The target is a phage tail protein from Planctomycetota: MSSFPTLSVNPDAVGFQQEAATDPTLRNGFENGKVQTRAKFTSVPQKWSFNYSQLSNTDKELIETFERTTVRYGADSFTWVNPVDNASYTVKFGKLVVYTLEDSQQHEWNVQIEIVEV

The starting binder is a nanobody of 126 residues: EVQLLESGGGLVQAGDSLRLSCAASGRTLRVAYMGWFRQAPGKEREFVAAISRSGSSTYYADSVKGRFTISRDNAKNTVYLQMNSLKPEDTAIYYCAALTGLNPAAARTPEDYNYWGQGTQVTVSS

In silico complex, binder last:
Amino acid sequence: MSSFPTLSVNPDAVGFQQEAATDPTLRNGFENGKVQTRAKFTSVPQKWSFNYSQLSNTDKELIETFERTTVRYGADSFTWVNPVDNASYTVKFGKLVVYTLEDSQQHEWNVQIEIVEV
Amino acid sequence: EVQLLESGGGLVQAGDSLRLSCAASGRTLRVAYMGWFRQAPGKEREFVAAISRSGSSTYYADSVKGRFTISRDNAKNTVYLQMNSLKPEDTAIYYCAALTGLNPAAARTPEDYNYWGQGTQVTVSS
């Protein structure tokens, strides 16, 4: 199993998010409707969203090659070390990675990532 | 790169207050924590206080808890250390530091901090 590439920087602290990938309690019932909602999972898969600002072209290309070639966008799972808790998770890309050129003169990138626990 | 500039140190009497400031500039979006450390002559650098980027989490050494308050002004990219009820034992060079690691366990550990200021002297006479 492949691992998310080692980059020269950590992701931005601003905007680093974790949430449940699916809301295990999100089922509405009207009181008259008699719909019973309960969590069906003993473990809820997690989702992380984060960003790299002002990322070098080299680091951006590491991510891009990894997404495109190594894990075939979202087809393959990979190991990711969460920088918040230093624990390893098995994840897939939950969305295509977004690459935004911030400075064409310096070739600096903003890279937006979402990954989902599998 | 992150540059840190401390100010506000000086000579005061026991019981007085001082406010230290640390202005951060450069590529600060990766900075998850800002901290204050101090080093007295002949001693190791020790943790004083740290604050998360949002300001929602603060940490203090036991020796300063209740007397010192760390705060931040995100509009000015500046962190403050309000030091009340100063004691001669608080005499030290105070260093501002920035941590780019996102793990909160690292916020008390000087070896994990990535960027350091030059320090500002605080001297408390009896």

The site is made mostly of target loops: the stretch from V9 to F16, the segment from S53 to L55, and the pair P83 and V84, with N86 and E108 contributed by strands. Numbering runs sequentially along each chain and follows no antibody scheme. Every structure and change in binding described here is computed, and none has been checked by measurement.

In the binder's CDR1, R27 lies against target Q54, hydrogen bonds to it and forms a salt bridge with target E108. L29 makes a main-chain hydrogen bond with target A13, while R30 rests on target V9 and bonds to the backbone of target N10, S53 and Q54. From CDR2, R53 leans on target V14. In CDR3, T100 has a backbone hydrogen bond to target N10, and L102 sits among target A13, F16, P83 and V84. Binder N103 pairs its backbone with that of target P83, and both touches target V84 and bonds to its main chain. Each variant is made from the best design so far, which I call the parent, and all mutations are in the binder.

Incorporating R27W is predicted to reduce affinity. The arginine offers target Q54 a hydrogen bond and target E108 a countercharge, whereas the tryptophan variant cannot be placed on the target with confidence. A rigid, neutral indole probably fits this polar spot poorly, and it cannot keep the salt bridge. The starting design remains the parent.

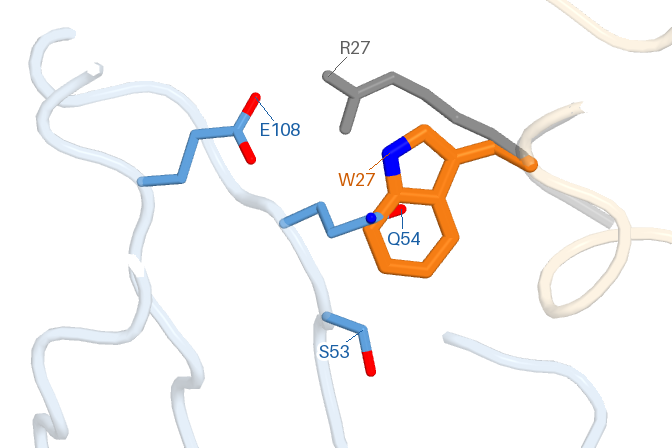
R27W is laid onto the parent's pose, with the old side chain in gray, the new one in orange and target S53, Q54 and E108 in blue. These views use one predicted model apiece and draw its polar contacts as dashes; some don't hold up in repeat predictions, and the text doesn't count them.

Computed affinity following L29F+T100N turns out higher. F29 keeps the leucine's main-chain bond to target A13, adds one to V14, and lies against target D12, S53 and Q54. There are losses too: N100 only grazes target N10, where the threonine had a backbone bond, and binder R30 gives up its bond to the main chain of target Q54. The closer engagement at 29 is a plausible source of the gain, but the mutations arrive together and their effects cannot be separated. Both go forward in the new parent.

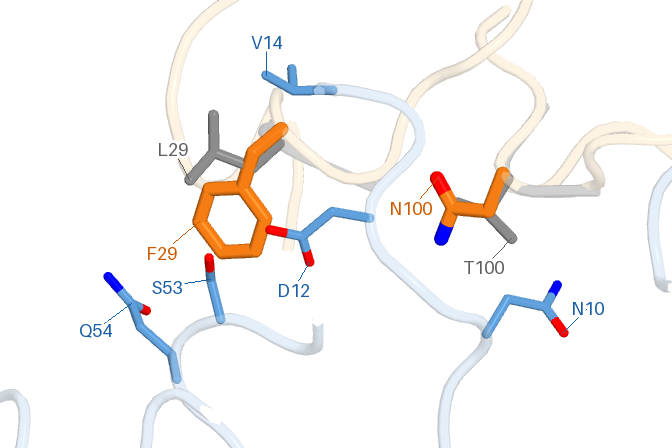
L29F+T100N is shown with target N10, D12, V14, S53 and Q54.

After G101S, the modelled affinity for the target is much lower. The glycine, in CDR3, hardly reaches target N10, and with serine there is no reliable bound arrangement. So slight a contact does not explain the loss. Serine may shift the conformational preferences of the loop just ahead of binder L102, but that is conjecture. The mutation is dropped.

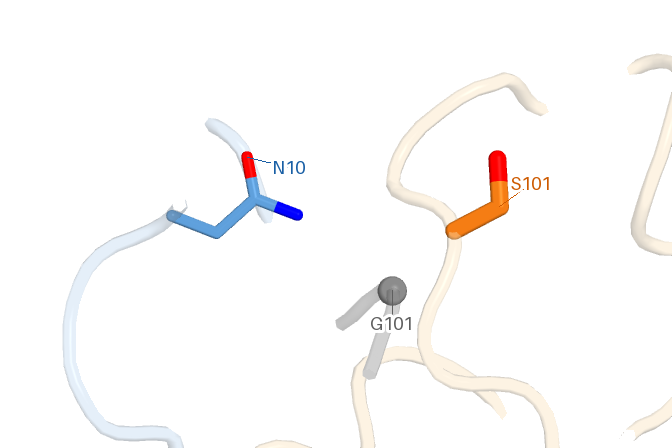
G101S is shown beside target N10.

With R30M+A32L+L102N, predicted binding deteriorates sharply relative to the parent. In the parent, R30 covers target V9 and bonds to the backbone of target S53, A32 brushes target A13, and L102 nestles among target P11, A13, F16, P83 and V84. The variant has no convincing pose. Methionine lacks arginine's side-chain hydrogen bond donors, leucine adds bulk at 32, and asparagine brings a polar amide to a nonpolar patch. Any of these could be responsible, and none is kept.

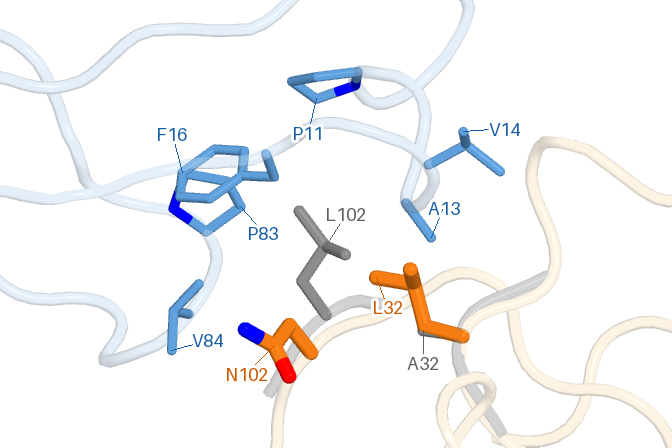
L102N and A32L are laid onto the parent's pose, near target P11, A13, V14, F16, P83 and V84.

The R27E variant is expected to underperform the parent by a wide margin. The arginine engages target Q54 and E108, while the glutamate variant has no well-defined position on the target. The natural reading is electrostatic: a carboxylate now stands where a positive group paired with E108, turning attraction into repulsion. The parent keeps its arginine.

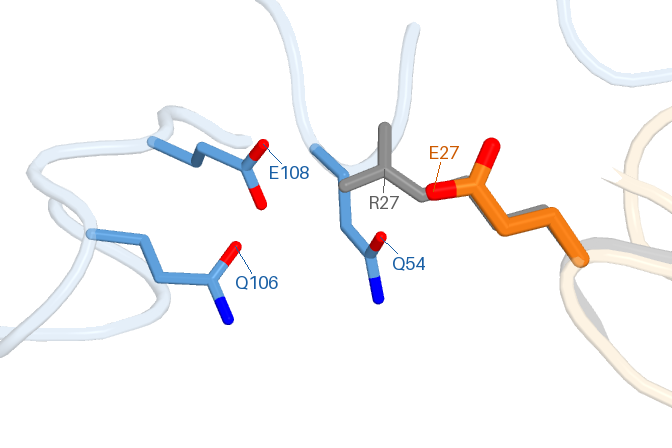
R27E is superimposed on the parent's pose, with target Q54, Q106 and E108.

R30K+L102V seems, in the prediction, to hurt binding badly. Both mutations are conservative, yet the variant settles into no credible complex. Lysine keeps the charge at 30 but lacks the guanidinium group, and may not reproduce the arginine's hold on target V9 and the S53 backbone. Valine is still nonpolar, but it is shorter than leucine and may not reach as far among target P11, A13, F16, P83 and V84. Shape and reach therefore probably matter at one or both positions, though this pair cannot tell us which. Neither mutation goes forward.

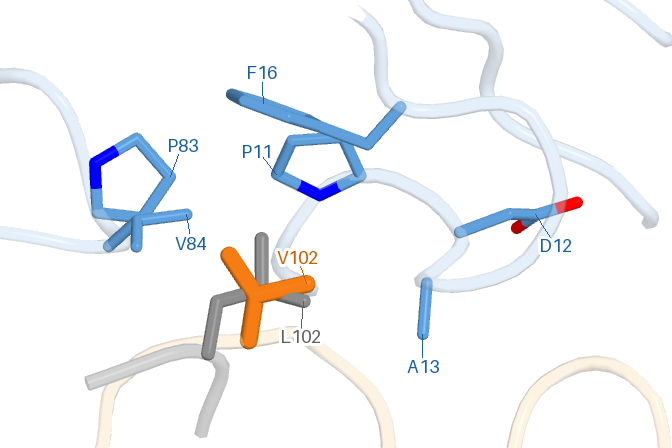
L102V is shown with target P11, D12, A13, F16, P83 and V84.

Incorporating V31D is predicted to reduce affinity severely. The valine makes only glancing contact with target A13, and the variant's placement is too uncertain to read, so the contacts say little about why. An aspartate is costly to remove from water and might also disturb CDR1 right beside binder F29 and R30. The valine stays.

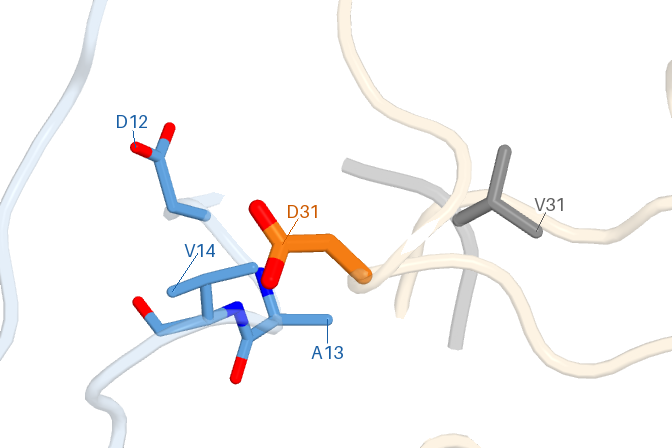
V31D is laid onto the parent's pose, next to target D12, A13 and V14.

Computed affinity following R27Y+F29V+R30S turns out much lower. This replaces the main contact residues of CDR1 all at once, and no dependable complex emerges. Tyrosine cannot form the salt bridge with target E108, valine has less surface than phenylalanine to lay against target D12, S53 and Q54, and serine is probably too short to span target V9 and the S53 backbone. How the damage divides among them is unknown, and the parent stands.

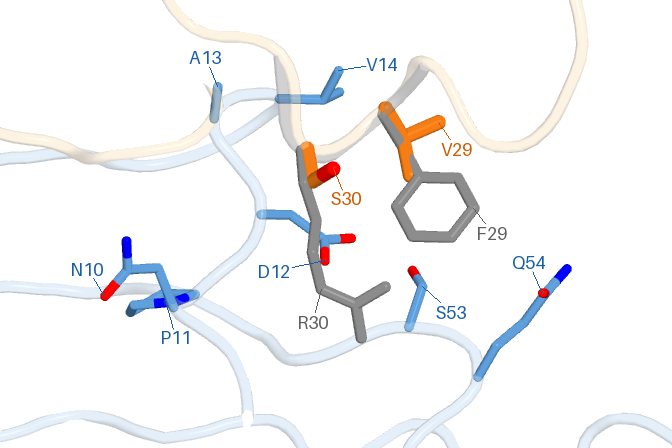
F29V and R30S are overlaid on the parent's pose, with target N10, P11, D12, A13, V14, S53 and Q54.

After F29K, the modelled affinity for the target is higher. The lysine retains the main-chain bonds to target A13 and V14, and trades the ring's contacts with target D12, S53 and Q54 for packing against V14. Elsewhere, binder N100 gains a backbone bond to target N10, and binder R27 loses its hydrogen bond to target Q54. An aromatic ring is evidently not required at 29. My inference is that the position works largely through its backbone, and that lysine's long, flexible chain accommodates this pairing while offering methylene groups to the target valine. Its charge may also suit the nearby target D12, although no salt bridge appears. This variant becomes the parent.

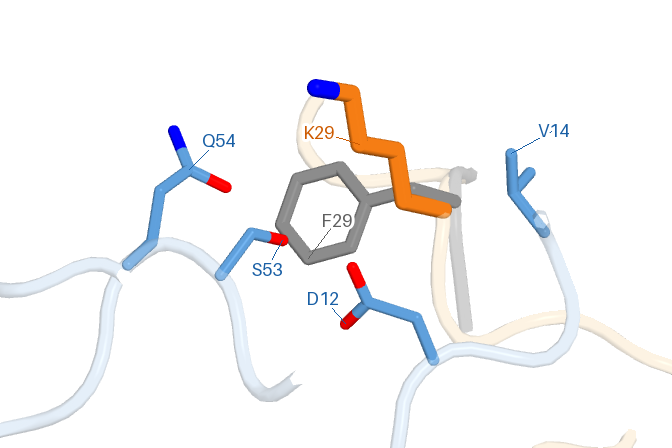
F29K is shown with target D12, V14, S53 and Q54.

With R27K+G101N+A106L, computed binding improves on the parent. K27 does what the arginine was doing, lying along target Q54 and pairing with target E108. N101 skims target N10, as the glycine did, and now P83 as well, while position 106 has no lasting contact as either alanine or leucine. These small differences do not account for the gain, and no single mutation can claim it. They do show that 101 need not be glycine, at least in this setting, so the serine result is unlikely to be a simple lack of room. All three mutations are carried forward.

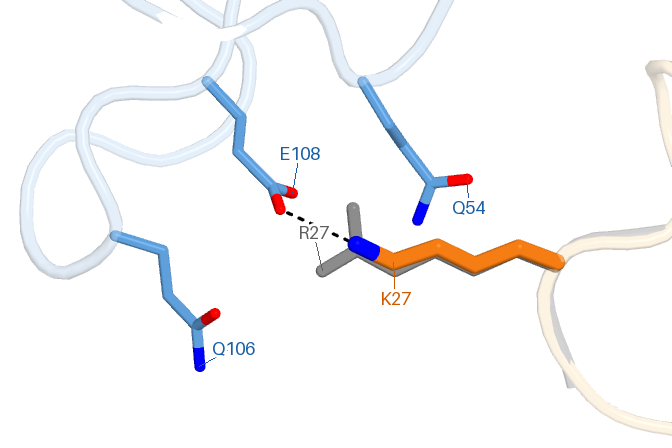
R27K is shown with target Q54, Q106 and E108.

After N103K, the predicted affinity is far lower. The asparagine pairs its main chain with target P83 and rests against target V84. The lysine loses both interactions and instead lies against target N86 and hydrogen bonds to it. That looks like a poor exchange, probably because a bond between backbones holds CDR3 in register next to binder L102 in a way that a mobile lysine reaching elsewhere cannot. The parent retains N103.

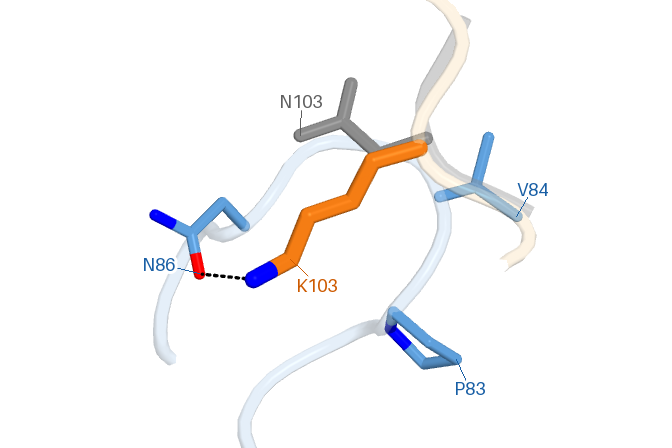
N103K is shown with target P83, V84 and N86.

The R53F+L102Y+P104W variant is computed to fall far short of the parent. Before the change, binder R53 lies over target A13 and V14, L102 fills the patch formed by target A13, F16, P83 and V84, and P104 touches target V84. With the three aromatics, the binder finds no trustworthy pose. The rings may be too large for surfaces that are already in contact, and losing the proline may loosen CDR3, but the individual effects are unresolved. The set is discarded.

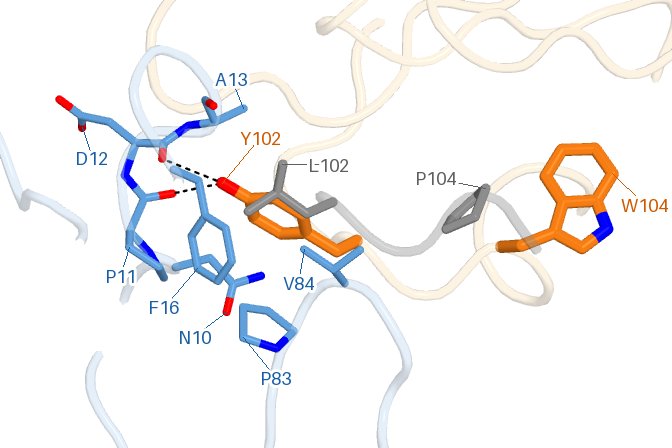
L102Y and P104W are shown with target N10, P11, D12, A13, F16, P83 and V84.

T109R+P110L seems to matter little for predicted binding. Neither of these CDR3 positions holds a steady contact with the target before or after mutation, which is presumably why an added charge and a lost proline are tolerated here. With no clear gain, the parent is unchanged.

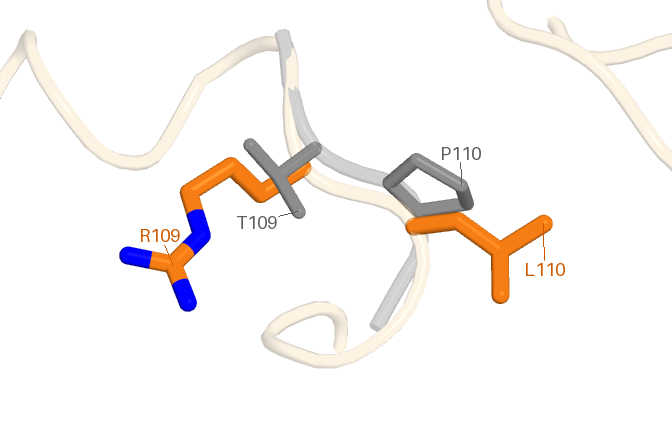
T109R+P110L is shown, with no target residue close enough to draw.

Incorporating S56G is expected to leave affinity about the same. This CDR2 position makes no persistent contact as serine or as glycine, so removing the hydroxyl apparently takes nothing from the interface. The mutation is not retained.

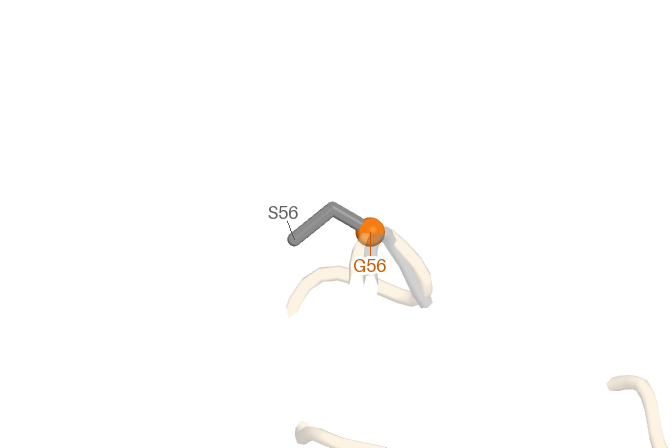
S56G is shown, with no target residue near enough to appear.

Modelled affinity following K27H turns out essentially unchanged. The histidine still lies against target Q54, and it replaces the salt bridge to target E108 with a hydrogen bond to target S53. One polar interaction may be compensating for the other. Since histidine is mostly uncharged at neutral pH, a positive charge here appears to be just one way of satisfying the site. The parent keeps K27.

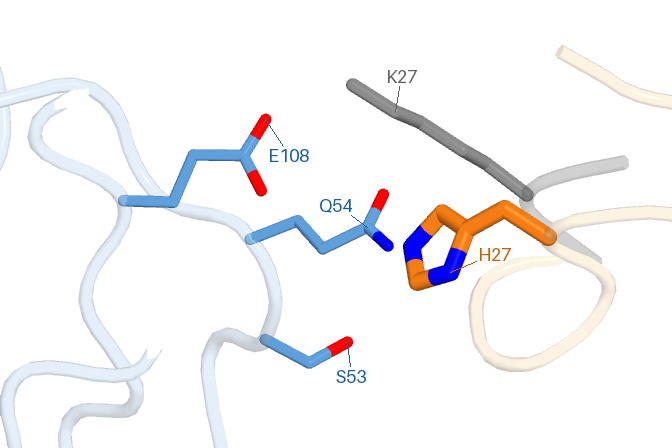
K27H is shown with target S53, Q54 and E108.

The best design overall carries R27K+L29K+T100N+G101N+A106L relative to the start. It is predicted to bind far better than the starting nanobody, with moderate confidence in the modelled interface.

Its sequence is: EVQLLESGGGLVQAGDSLRLSCAASGKTKRVAYMGWFRQAPGKEREFVAAISRSGSSTYYADSVKGRFTISRDNAKNTVYLQMNSLKPEDTAIYYCAALNNLNPALARTPEDYNYWGQGTQVTVSS

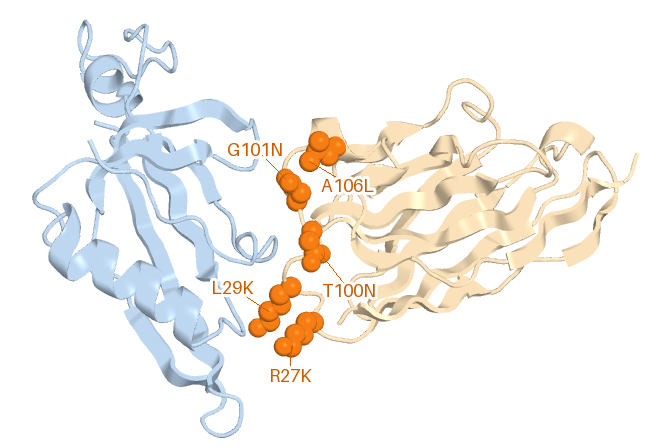
The whole final complex is shown with the target in pale blue, the binder in pale orange and the side chains that differ from the start as orange spheres.

The predictions favor a binder that grips this target's loops by their backbone. Binder position 29 pairs with target A13 and V14, and lysine is the preferred side chain among those tried, lying against target D12 and V14 in the final model. Binder N103 pairs with target P83 and is best left as it is, while N100 adds a backbone bond to target N10. Binder R30 covers target V9 and bonds to the main chain of target N10, S53 and Q54, a job suited to a long side chain with several donors.

The nonpolar contact centers on binder L102, set against target A13, F16, P83 and V84, with binder P104 on target V84 and binder R53 on target A13 and V14. Every variant that replaces R30 or L102 is predicted to bind much worse, so arginine and leucine are the safest choices, although neither is ever changed alone. At binder position 27, the predictions favor a polar side chain that can lie along target Q54 and reach a partner: lysine or arginine for target E108, or histidine for target S53.

They disfavor an acid at binder position 27 or 31, tryptophan at 27, serine at 101, lysine at 103, and aromatics introduced together at 53, 102 and 104. Binder positions 56, 109 and 110, which make no steady contact, tolerate the changes tried but offer no predicted gain.